# Mutating a minibinder against a DUF4440 domain-containing protein

The target is a DUF4440 domain-containing protein from Candidatus Melainabacteria bacterium.

Target sequence: MDTTTVQYEIQVLEDKLVEAELRPDPNFFQTYLDDNAIMVNEGNAAMMKDKVVAAHQPGAGPKFTRVEMFDMQIIDHGTAAVVVCNGEYEMPGKTHKLKFTRTWVKKPEGWRIVSGTVA

Starting binder sequence: SEEEREEEAGRRLMVMLVGSLQTGDLDLISVQHKFFEVIILRDNGAEPEKIKEIVEEIKEAIEELSEEDREFFEEIIEMLGLEEYLNQ

Backbone model:
């Protein structure tokens, strides 16, 4: 099985995303969210990057005890990549499975997330 | 069943929470945090007055949201059976 350079690069970034959701780490989102990224949540398409960064400050929301992504598919489109995966998020005594899509685009400054969904 | 309804409510809350983190909607995050706190406290046998206090905070907080978001959370209140704490 041959993994492309894009797939390796995106897998590294997706691993960092998992850590950034868990810690949480606002600097990941400051760096890797595109300024014009669009996220869809229950049919709402919105995003203000500085609010996403603020939402990932320690103490801004509930603390997860575990975040995992699995069954990850990274579709290499050269200067873009589409990720589809399952995730599992845990809080004390509560664990829920989620499904994600994310689109990465390679810009001169590096890869940036430009879109995503969760269900 | 009641267990299935409560599990589905928890799933919807988690989807909304993770989505709210991705959109940066801090008001939605705060409300969802209160719901998970209620679920955990009730599951651990906390006194009804403590649960009531947080459920009242939820009702107050959702009044400031869009009608769509308020309706979402009102359905979650129903699915979790939390209305009983508001009628005490």
């Amino acid at each position: 099985m041959d993994t492309t350079t894009v797939q390796y690069e995106i897998q590294v970034l997706e691993d960092k995303l998992v850590e950034a959701e868990l810690r949480p780490d606002p600097n990941f989102f400051q760096t890797y969210l595109d300024d014009n990224a669009i996220m869809v949540n229950e049919g709402n398409a919105a995003m203000m990057k500085d609010k996403v960064v603020a939402a990932h400050q320690p103490g801004a929301g509930p603390k997860f005890t575990r975040v995992e992504m699995f069954d990850m598919q990274i579709i290499d489109h050269g200067t873009a990549a589409v990720v589809v995966c399952n995730g599992e998020y845990e809080m004390p005594g509560k664990t829920h499975k989620l499904k994600f899509t994310r689109t990465w685009v390679k810009k001169p400054e590096g890869w940036r997330i430009v879109s995503g969904t969760v269900a | 069943s009641e267990e299935e309804r409560e599990e589905e409510a928890g799933r919807r809350l988690m989807v909304m929470l993770v989505g709210s983190l991705q959109t940066g909607d801090l008001d939605l995050i705060s409300v969802q945090h209160k719901f998970f706190e209620v679920i955990i406290l009730r599951d651990n046998g906390a006194e009804p007055e403590k649960i009531k206090e947080i459920v009242e905070e939820i009702k107050e907080a959702i009044e400031e949201l869009s009608e769509e978001d308020r309706e979402f959370f009102e359905e979650i209140i129903e699915m979790l059976g939390l209305e009983e704490y508001l009628n005490q």

All structures and outcomes here are computed predictions, not laboratory measurements.

## Step 1: Gln22Glu + Ile39Arg

Problem: What does adding two charges do to the starting binder?

Solution: Gln22Glu + Ile39Arg is predicted to diminish binding sharply, leaving no reliable pose. Binder Gln22, in helix 1, originally rests on target Met39, and binder Ile39, in helix 2, on target Lys94. Glutamate may be costly to bury against methionine, and arginine may repel lysine. The starting design remains the current lead.

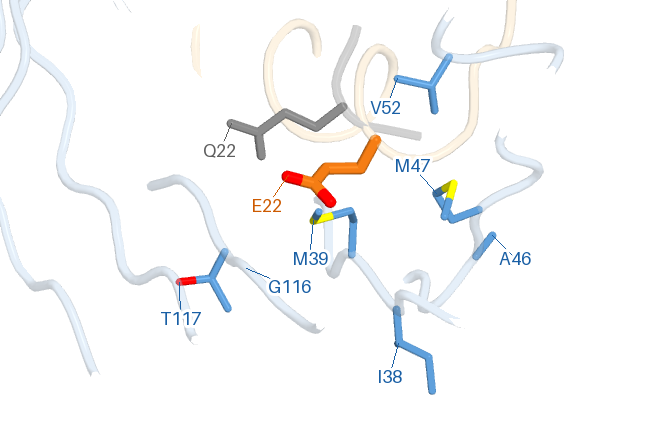
Gln22Glu overlaid on the earlier pose near target Met39 and Val52, with the old side chain gray, the new one orange and target residues blue. In every panel, a dashed line is a polar contact in that particular model; the description keeps to bonds found in a majority of the models.

## Step 2: Thr23Trp + His33Phe

Problem: How do larger aromatic side chains fare at these positions?

Solution: The pair is predicted to destabilize the complex severely. In the current lead, binder Thr23 touches target Met39 and Ala46, while binder His33 meets target Pro62. The variant has no dependable placement. Tryptophan may crowd the threonine's site, though phenylalanine could also contribute.

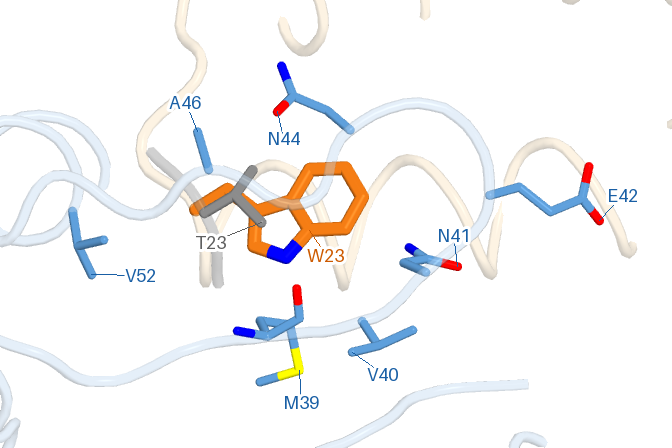
Thr23Trp with target Met39, Asn41 and Ala46.

## Step 3: Gln22Glu + Glu37Gly

Problem: What happens when Gln22Glu accompanies a glycine in helix 2?

Solution: Predicted binding again diminishes greatly, and the pose is uncertain. Binder Glu37 has no stable target contact to lose, so suspicion falls on the charge beside target Met39, shared with step 1. Glycine can weaken a helix, however, so the cause is not isolated.

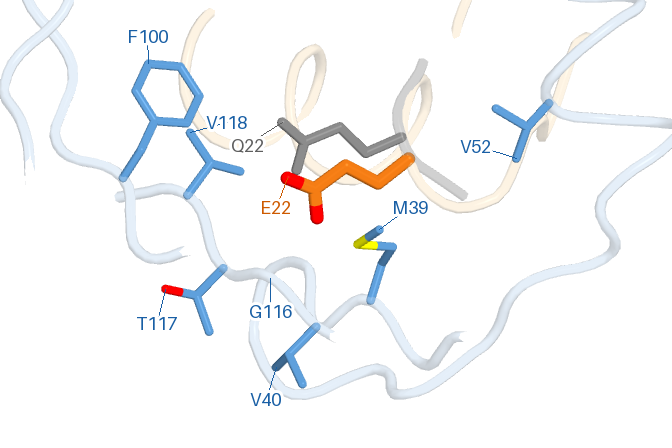
Gln22Glu overlaid on the earlier pose near target Met39, Phe100 and Val118.

## Step 4: Leu26Val + Glu68Gly

Problem: What follows from shortening side chains in helices 2 and 4?

Solution: Predicted binding is essentially unchanged, and the current lead stays. Binder Leu26 lies against target Ala54 and Ala55, a contact valine does not maintain. Glycine removes binder Glu68's marginal touch on target Glu42, while binder Val15 gains target Val118. The lost contacts appear dispensable or compensated.

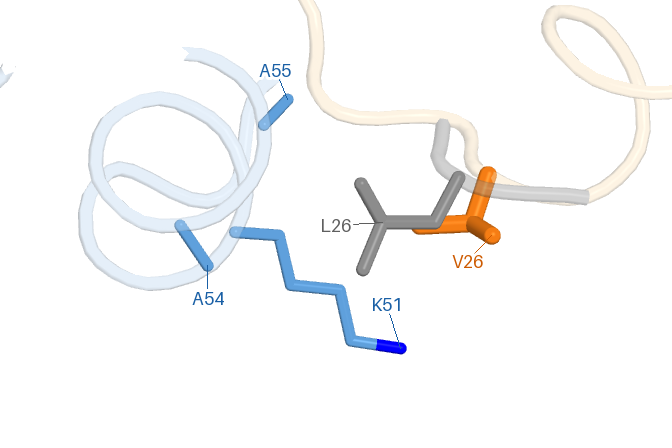
Leu26Val with target Lys51, Ala54 and Ala55.

## Step 5: Thr23Val

Problem: What does exchanging this hydroxyl for a methyl do?

Solution: Thr23Val is predicted to destabilize the complex greatly, with no trustworthy pose remaining. Valine matches threonine in size and should suit the nonpolar target Met39 and Ala46 that it inherits as neighbours. The contacts do not explain the loss in this sequence.

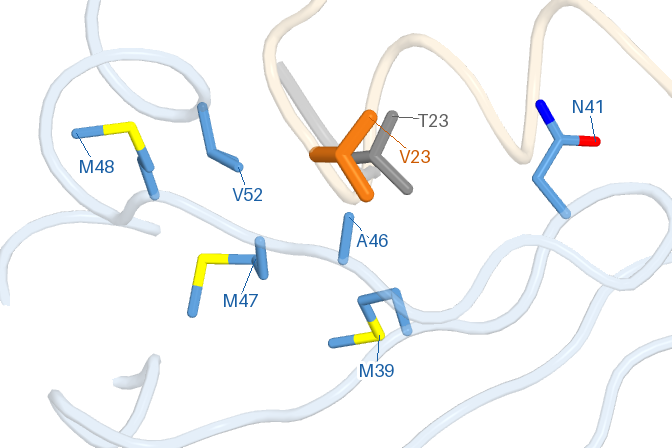
Thr23Val overlaid on the earlier pose near target Met39, Ala46 and Met47.

## Step 6: Leu17Ile + Val18Trp

Problem: How does the middle of helix 1 respond to reshaping?

Solution: These mutations are predicted to diminish binding drastically. Before the change, binder Leu17 contacts target Pro62 and Phe64, and binder Val18 sits against target Tyr89, Leu98 and Phe100. Afterwards the binder cannot be placed with confidence. Tryptophan plausibly overfills this hydrophobic pocket, and isoleucine's branching may also fit poorly.

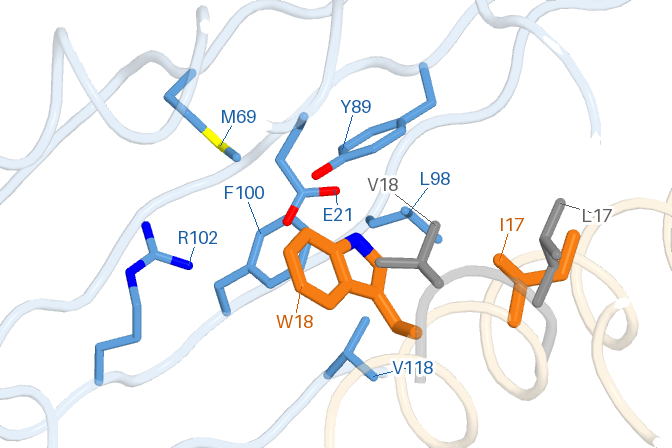
Leu17Ile + Val18Trp overlaid on the earlier pose near target Tyr89, Leu98 and Phe100.

## Step 7: Gln32Ile + Phe36Tyr

Problem: What comes of removing an amide and adding a hydroxyl in helix 2?

Solution: The pair is predicted to boost binding and becomes the current lead. Binder Phe36 contacts target Met91; tyrosine keeps that contact and adds target Lys94. A ring with a polar tip may suit this mix of methionine and lysine. Binder position 32 has no persistent target contact either way, though it could contribute indirectly.

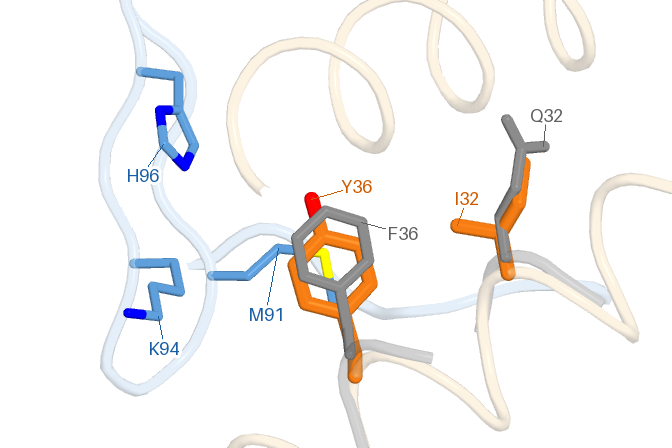
Gln32Ile + Phe36Tyr with target Met91, Lys94 and His96.

## Step 8: Glu7Arg + Leu26Asp

Problem: What is the effect of reversing one charge and introducing another?

Solution: A large destabilization of the complex is predicted, with no reliable pose. In the current lead, binder Glu7 grazes target His96 and binder Leu26 covers target Ala55. Since valine is tolerated at 26 in step 4, aspartate's charge or poor helix propensity is a likelier problem than lost packing. Arginine's share is unknown.

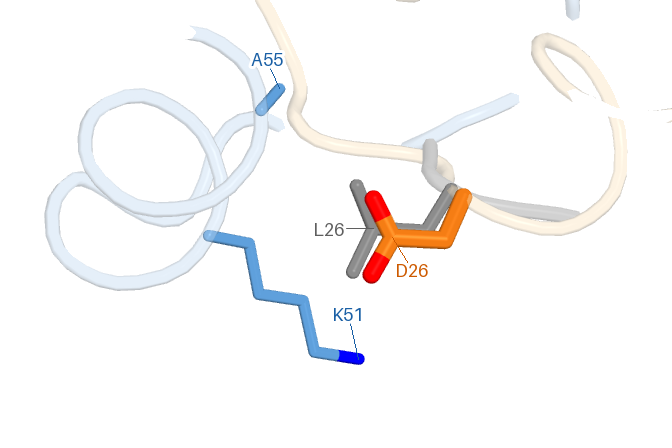
Leu26Asp overlaid on the earlier pose near target Lys51 and Ala55.

## Step 9: Gly24Asn + Ile29Val

Problem: How do changes in the binder's loop and nearby helix 2 play out?

Solution: Together they are predicted to diminish binding steeply, and the pose becomes uncertain. Binder Gly24 only brushes target Lys51, Val52 and Ala55, and binder Ile29 skims target Ala55 and the loop around Gly61. Such light contacts explain little; the binder's turn may need glycine's compactness, or its fold the larger isoleucine.

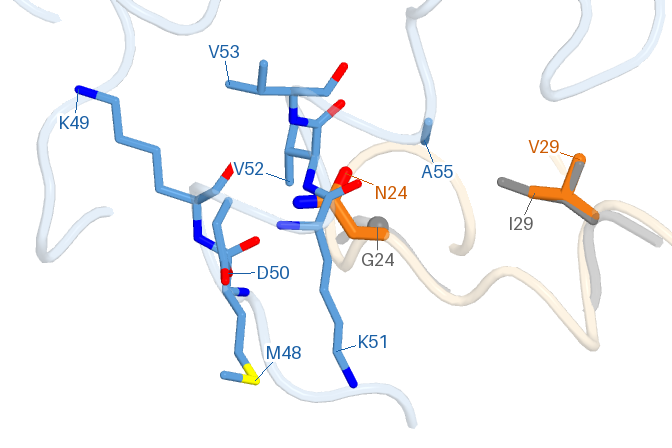
Gly24Asn + Ile29Val overlaid on the earlier pose near target Lys51, Val52 and Ala55.

## Step 10: Gln22Val + His33Trp

Problem: What happens when these two polar residues become hydrophobic?

Solution: The pair is predicted to destabilize the complex substantially. Yet binder Val22 retains glutamine's contact with target Met39, and binder Trp33 keeps histidine's contact with target Pro62 while adding target Met91. The contacts do not account for the drop: touching more of the target need not mean fitting better.

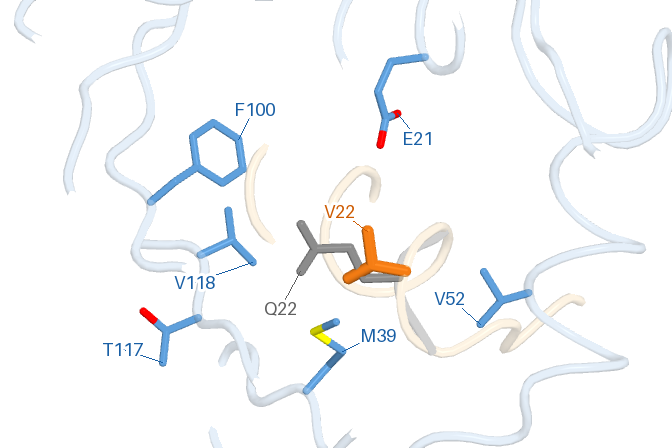
Gln22Val with target Met39, Phe100 and Val118.

## Step 11: Arg11Tyr + His33Ile

Problem: What do an aromatic at 11 and an aliphatic at 33 do?

Solution: They are predicted to stabilize the complex, and both enter the current lead. Binder Arg11, in helix 1, only grazes target His96 and Ala119, whereas tyrosine lies against target Leu98 and Ala119. Binder Ile33 adds target Gly61 to the existing Pro62 contact, and binder Ser20 gains a hydrogen bond to target Asn41. Both new side chains plausibly cover nonpolar surface better.

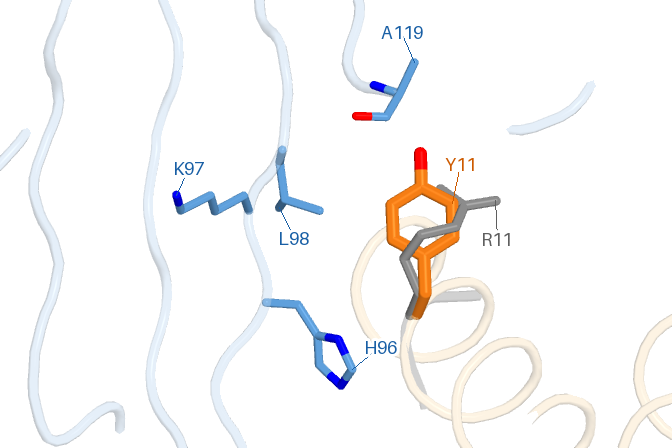
Arg11Tyr with target His96, Leu98 and Ala119.

## Step 12: Val18Ala

Problem: What follows from trimming two methyl groups at position 18?

Solution: Val18Ala is predicted to diminish binding greatly. Of valine's partners, target Tyr89, Leu98 and Phe100, alanine reaches only Phe100. Binder Leu21 also loses target Ala55. Alanine probably leaves a cavity, which together with step 6 suggests a pocket suited to a medium-sized side chain.

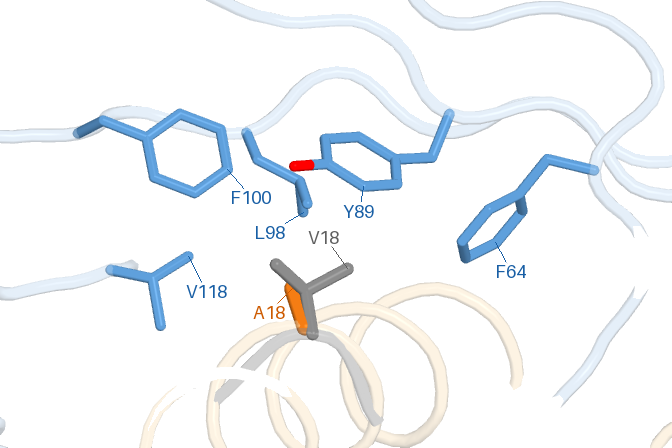
Val18Ala with target Tyr89, Leu98 and Phe100.

## Step 13: Ile39Leu

Problem: Does moving a side-chain branch in helix 2 matter?

Solution: Ile39Leu is predicted to boost binding and joins the current lead. Both isomers lie against target Lys94, but binder Ile40 now reaches target Pro92, while binder Val15 loses target Val118. Leucine's higher helix propensity or different shape may seat this helix better.

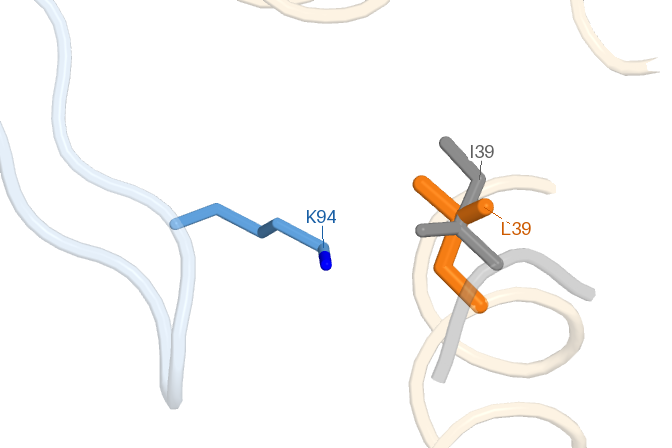
Ile39Leu with target Lys94.

## Step 14: Tyr11Arg + Thr23Val

Problem: What happens when arginine returns at 11 alongside valine at 23?

Solution: The complex is predicted to be about as stable as before, so neither mutation is kept. Binder position 11 trades target Leu98 and Ala119 for His96. Binder Val23 keeps target Met39, adds Met47 and forms a backbone hydrogen bond with target Met48. Binder Gly10 and Ser20 lose their hydrogen bonds to target His96 and Asn41, respectively. Gains and losses may cancel, and the contrast with step 5 suggests that valine's effect depends on the surrounding sequence.

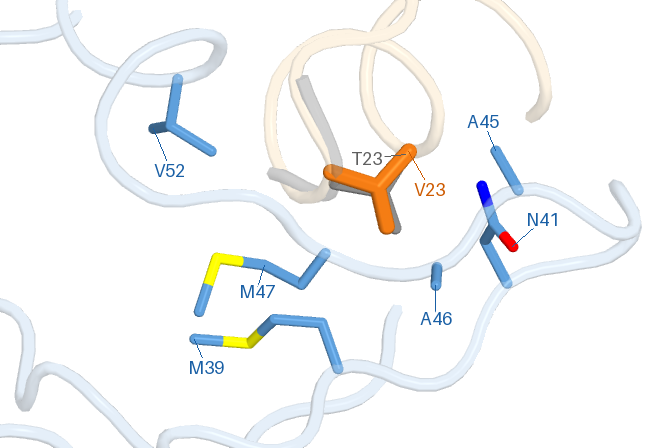
Thr23Val with target Met39, Ala46 and Met47.

## Step 15: Ser20Phe

Problem: How does phenylalanine compare with serine at this helix 1 position?

Solution: Ser20Phe is predicted to diminish binding. Serine hydrogen-bonds to target Asn41, which phenylalanine merely brushes. Binder Val15 gains target Leu98, apparently without compensating. A bulky nonpolar ring seems a poor match for this polar target loop.

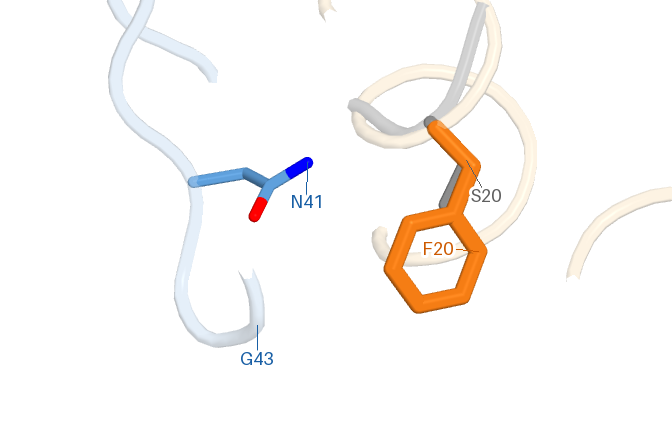
Ser20Phe with target Asn41 and Gly43.

## Step 16: Met14Phe + Tyr36Phe

Problem: What does phenylalanine do at both of these sites?

Solution: The pair is predicted to destabilize the complex considerably. Binder Met14 nestles against target Tyr89, His96 and Leu98; phenylalanine gives up Leu98 and adds Phe64 and Met91. Binder position 36 still meets target Met91 and Lys94. Along helix 1, binder Gly10 loses its hydrogen bond, Tyr11 loses target Leu98 and Leu17 loses target Phe64. The rigid ring at 14 may displace the helix, though the missing hydroxyl at 36 could also matter.

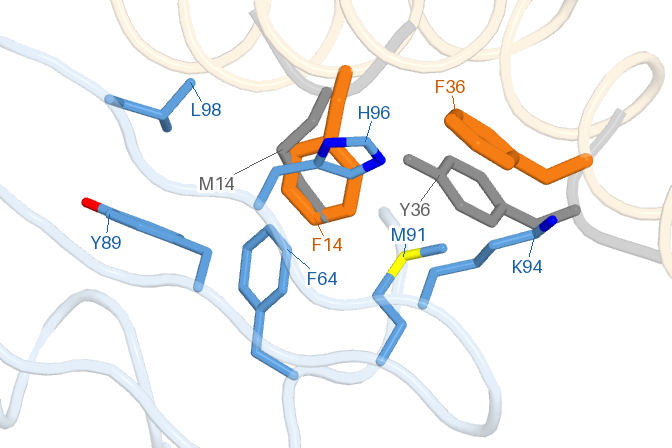
Met14Phe + Tyr36Phe with target Tyr89, Met91, His96 and Leu98.

## Step 17: Thr23Val + Ile40Tyr

Problem: How does valine at 23 fare with tyrosine at 40?

Solution: This combination is predicted to boost binding and becomes the current lead. Binder Val23 extends threonine's contact with target Met39 to Ala46 and Met47, and bonds backbone to backbone with target Met48. Binder Tyr40, like isoleucine, rests on target Pro92, a good partner for aromatic rings. Binder Val18 and Gln22 gain target Val118, Leu21 loses target Ala55, and Gly19's backbone replaces Ser20 in bonding to target Asn41. Helix 1 appears to settle differently, but neither mutation can take sole credit.

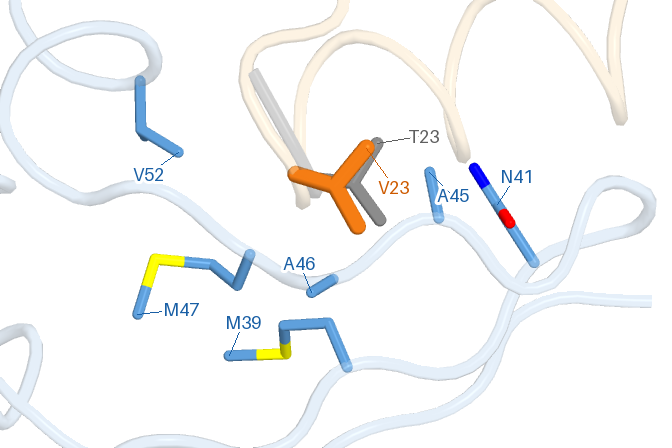
Thr23Val with target Met39, Ala46 and Met47.

## Step 18: Met14Leu + Val23Ile

Problem: What is the effect of two conservative hydrophobic swaps?

Solution: They are predicted to destabilize the complex. Binder Leu14 keeps methionine's partners, but binder Ile23 loses target Ala46 and the backbone bond to target Met48. The bond from binder Gly19 to target Asn41 and the contact of binder Tyr40 with target Pro92 also disappear, although binder Glu7 and Tyr11 gain contacts with target His96. Isoleucine's extra carbon may hold the backbones apart; leucine's role is unresolved.

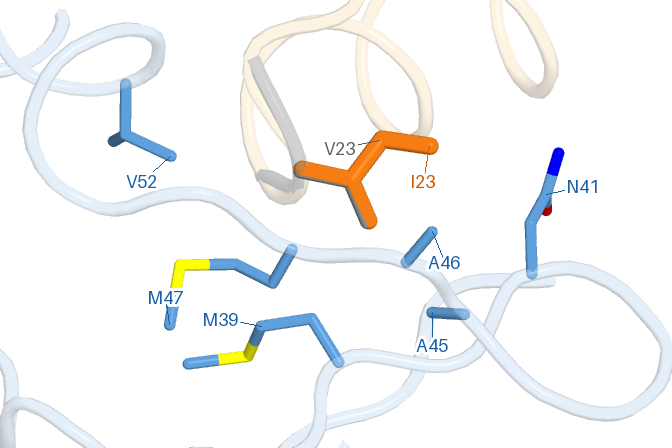
Val23Ile with target Met39, Ala46 and Met47.

## What this target wants from a binder

The best design comes from step 17 and carries Arg11Tyr + Thr23Val + Gln32Ile + His33Ile + Phe36Tyr + Ile39Leu + Ile40Tyr. It is predicted to bind far better than the start, with a confidently modelled interface.

Final binder sequence: SEEEREEEAGYRLMVMLVGSLQVGDLDLISVIIKFYEVLYLRDNGAEPEKIKEIVEEIKEAIEELSEEDREFFEEIIEMLGLEEYLNQ

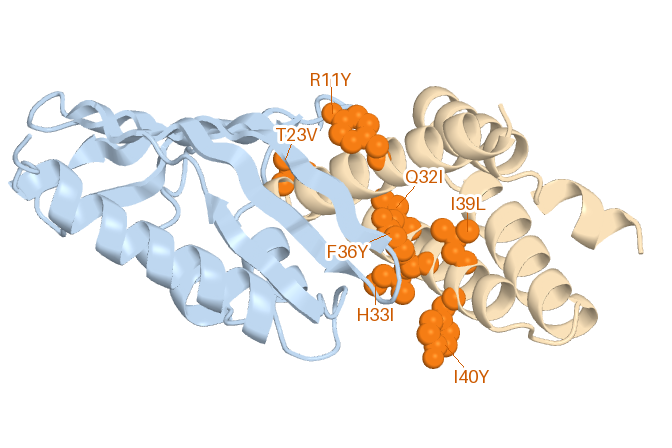
The final complex, with the target pale blue, the binder pale orange and side chains that differ from the start as orange spheres.

The predictions favor a closely fitted hydrophobic face on binder helix 1. Tyr11, flexible Met14 and medium-sized Val18 cover the target's strands around Tyr89, Leu98 and Phe100, while binder Leu17 and Leu21 meet target Pro62 and Phe64. Neutral Gln22 and compact Val23 suit target Met39, though valine appears in an improved design only after other changes. Backbone hydrogen bonds at binder positions 10, 19 and 23 accompany this packing.

On binder helix 2, they favor aliphatic Ile33 against target Gly61 and Pro62, Tyr36 against target Met91 and Lys94, and Tyr40 against target Pro92. Binder Leu39 lies along target Lys94, which forms a salt bridge with binder Asp43.

The single mutations argue against alanine at binder position 18 and phenylalanine at 20. Less certainly, because they come paired, the predictions disfavor new charges at 22, 26 and 39, large rings at 14, 18, 23 and 33, valine at 22, isoleucine at 23 and replacing Gly24.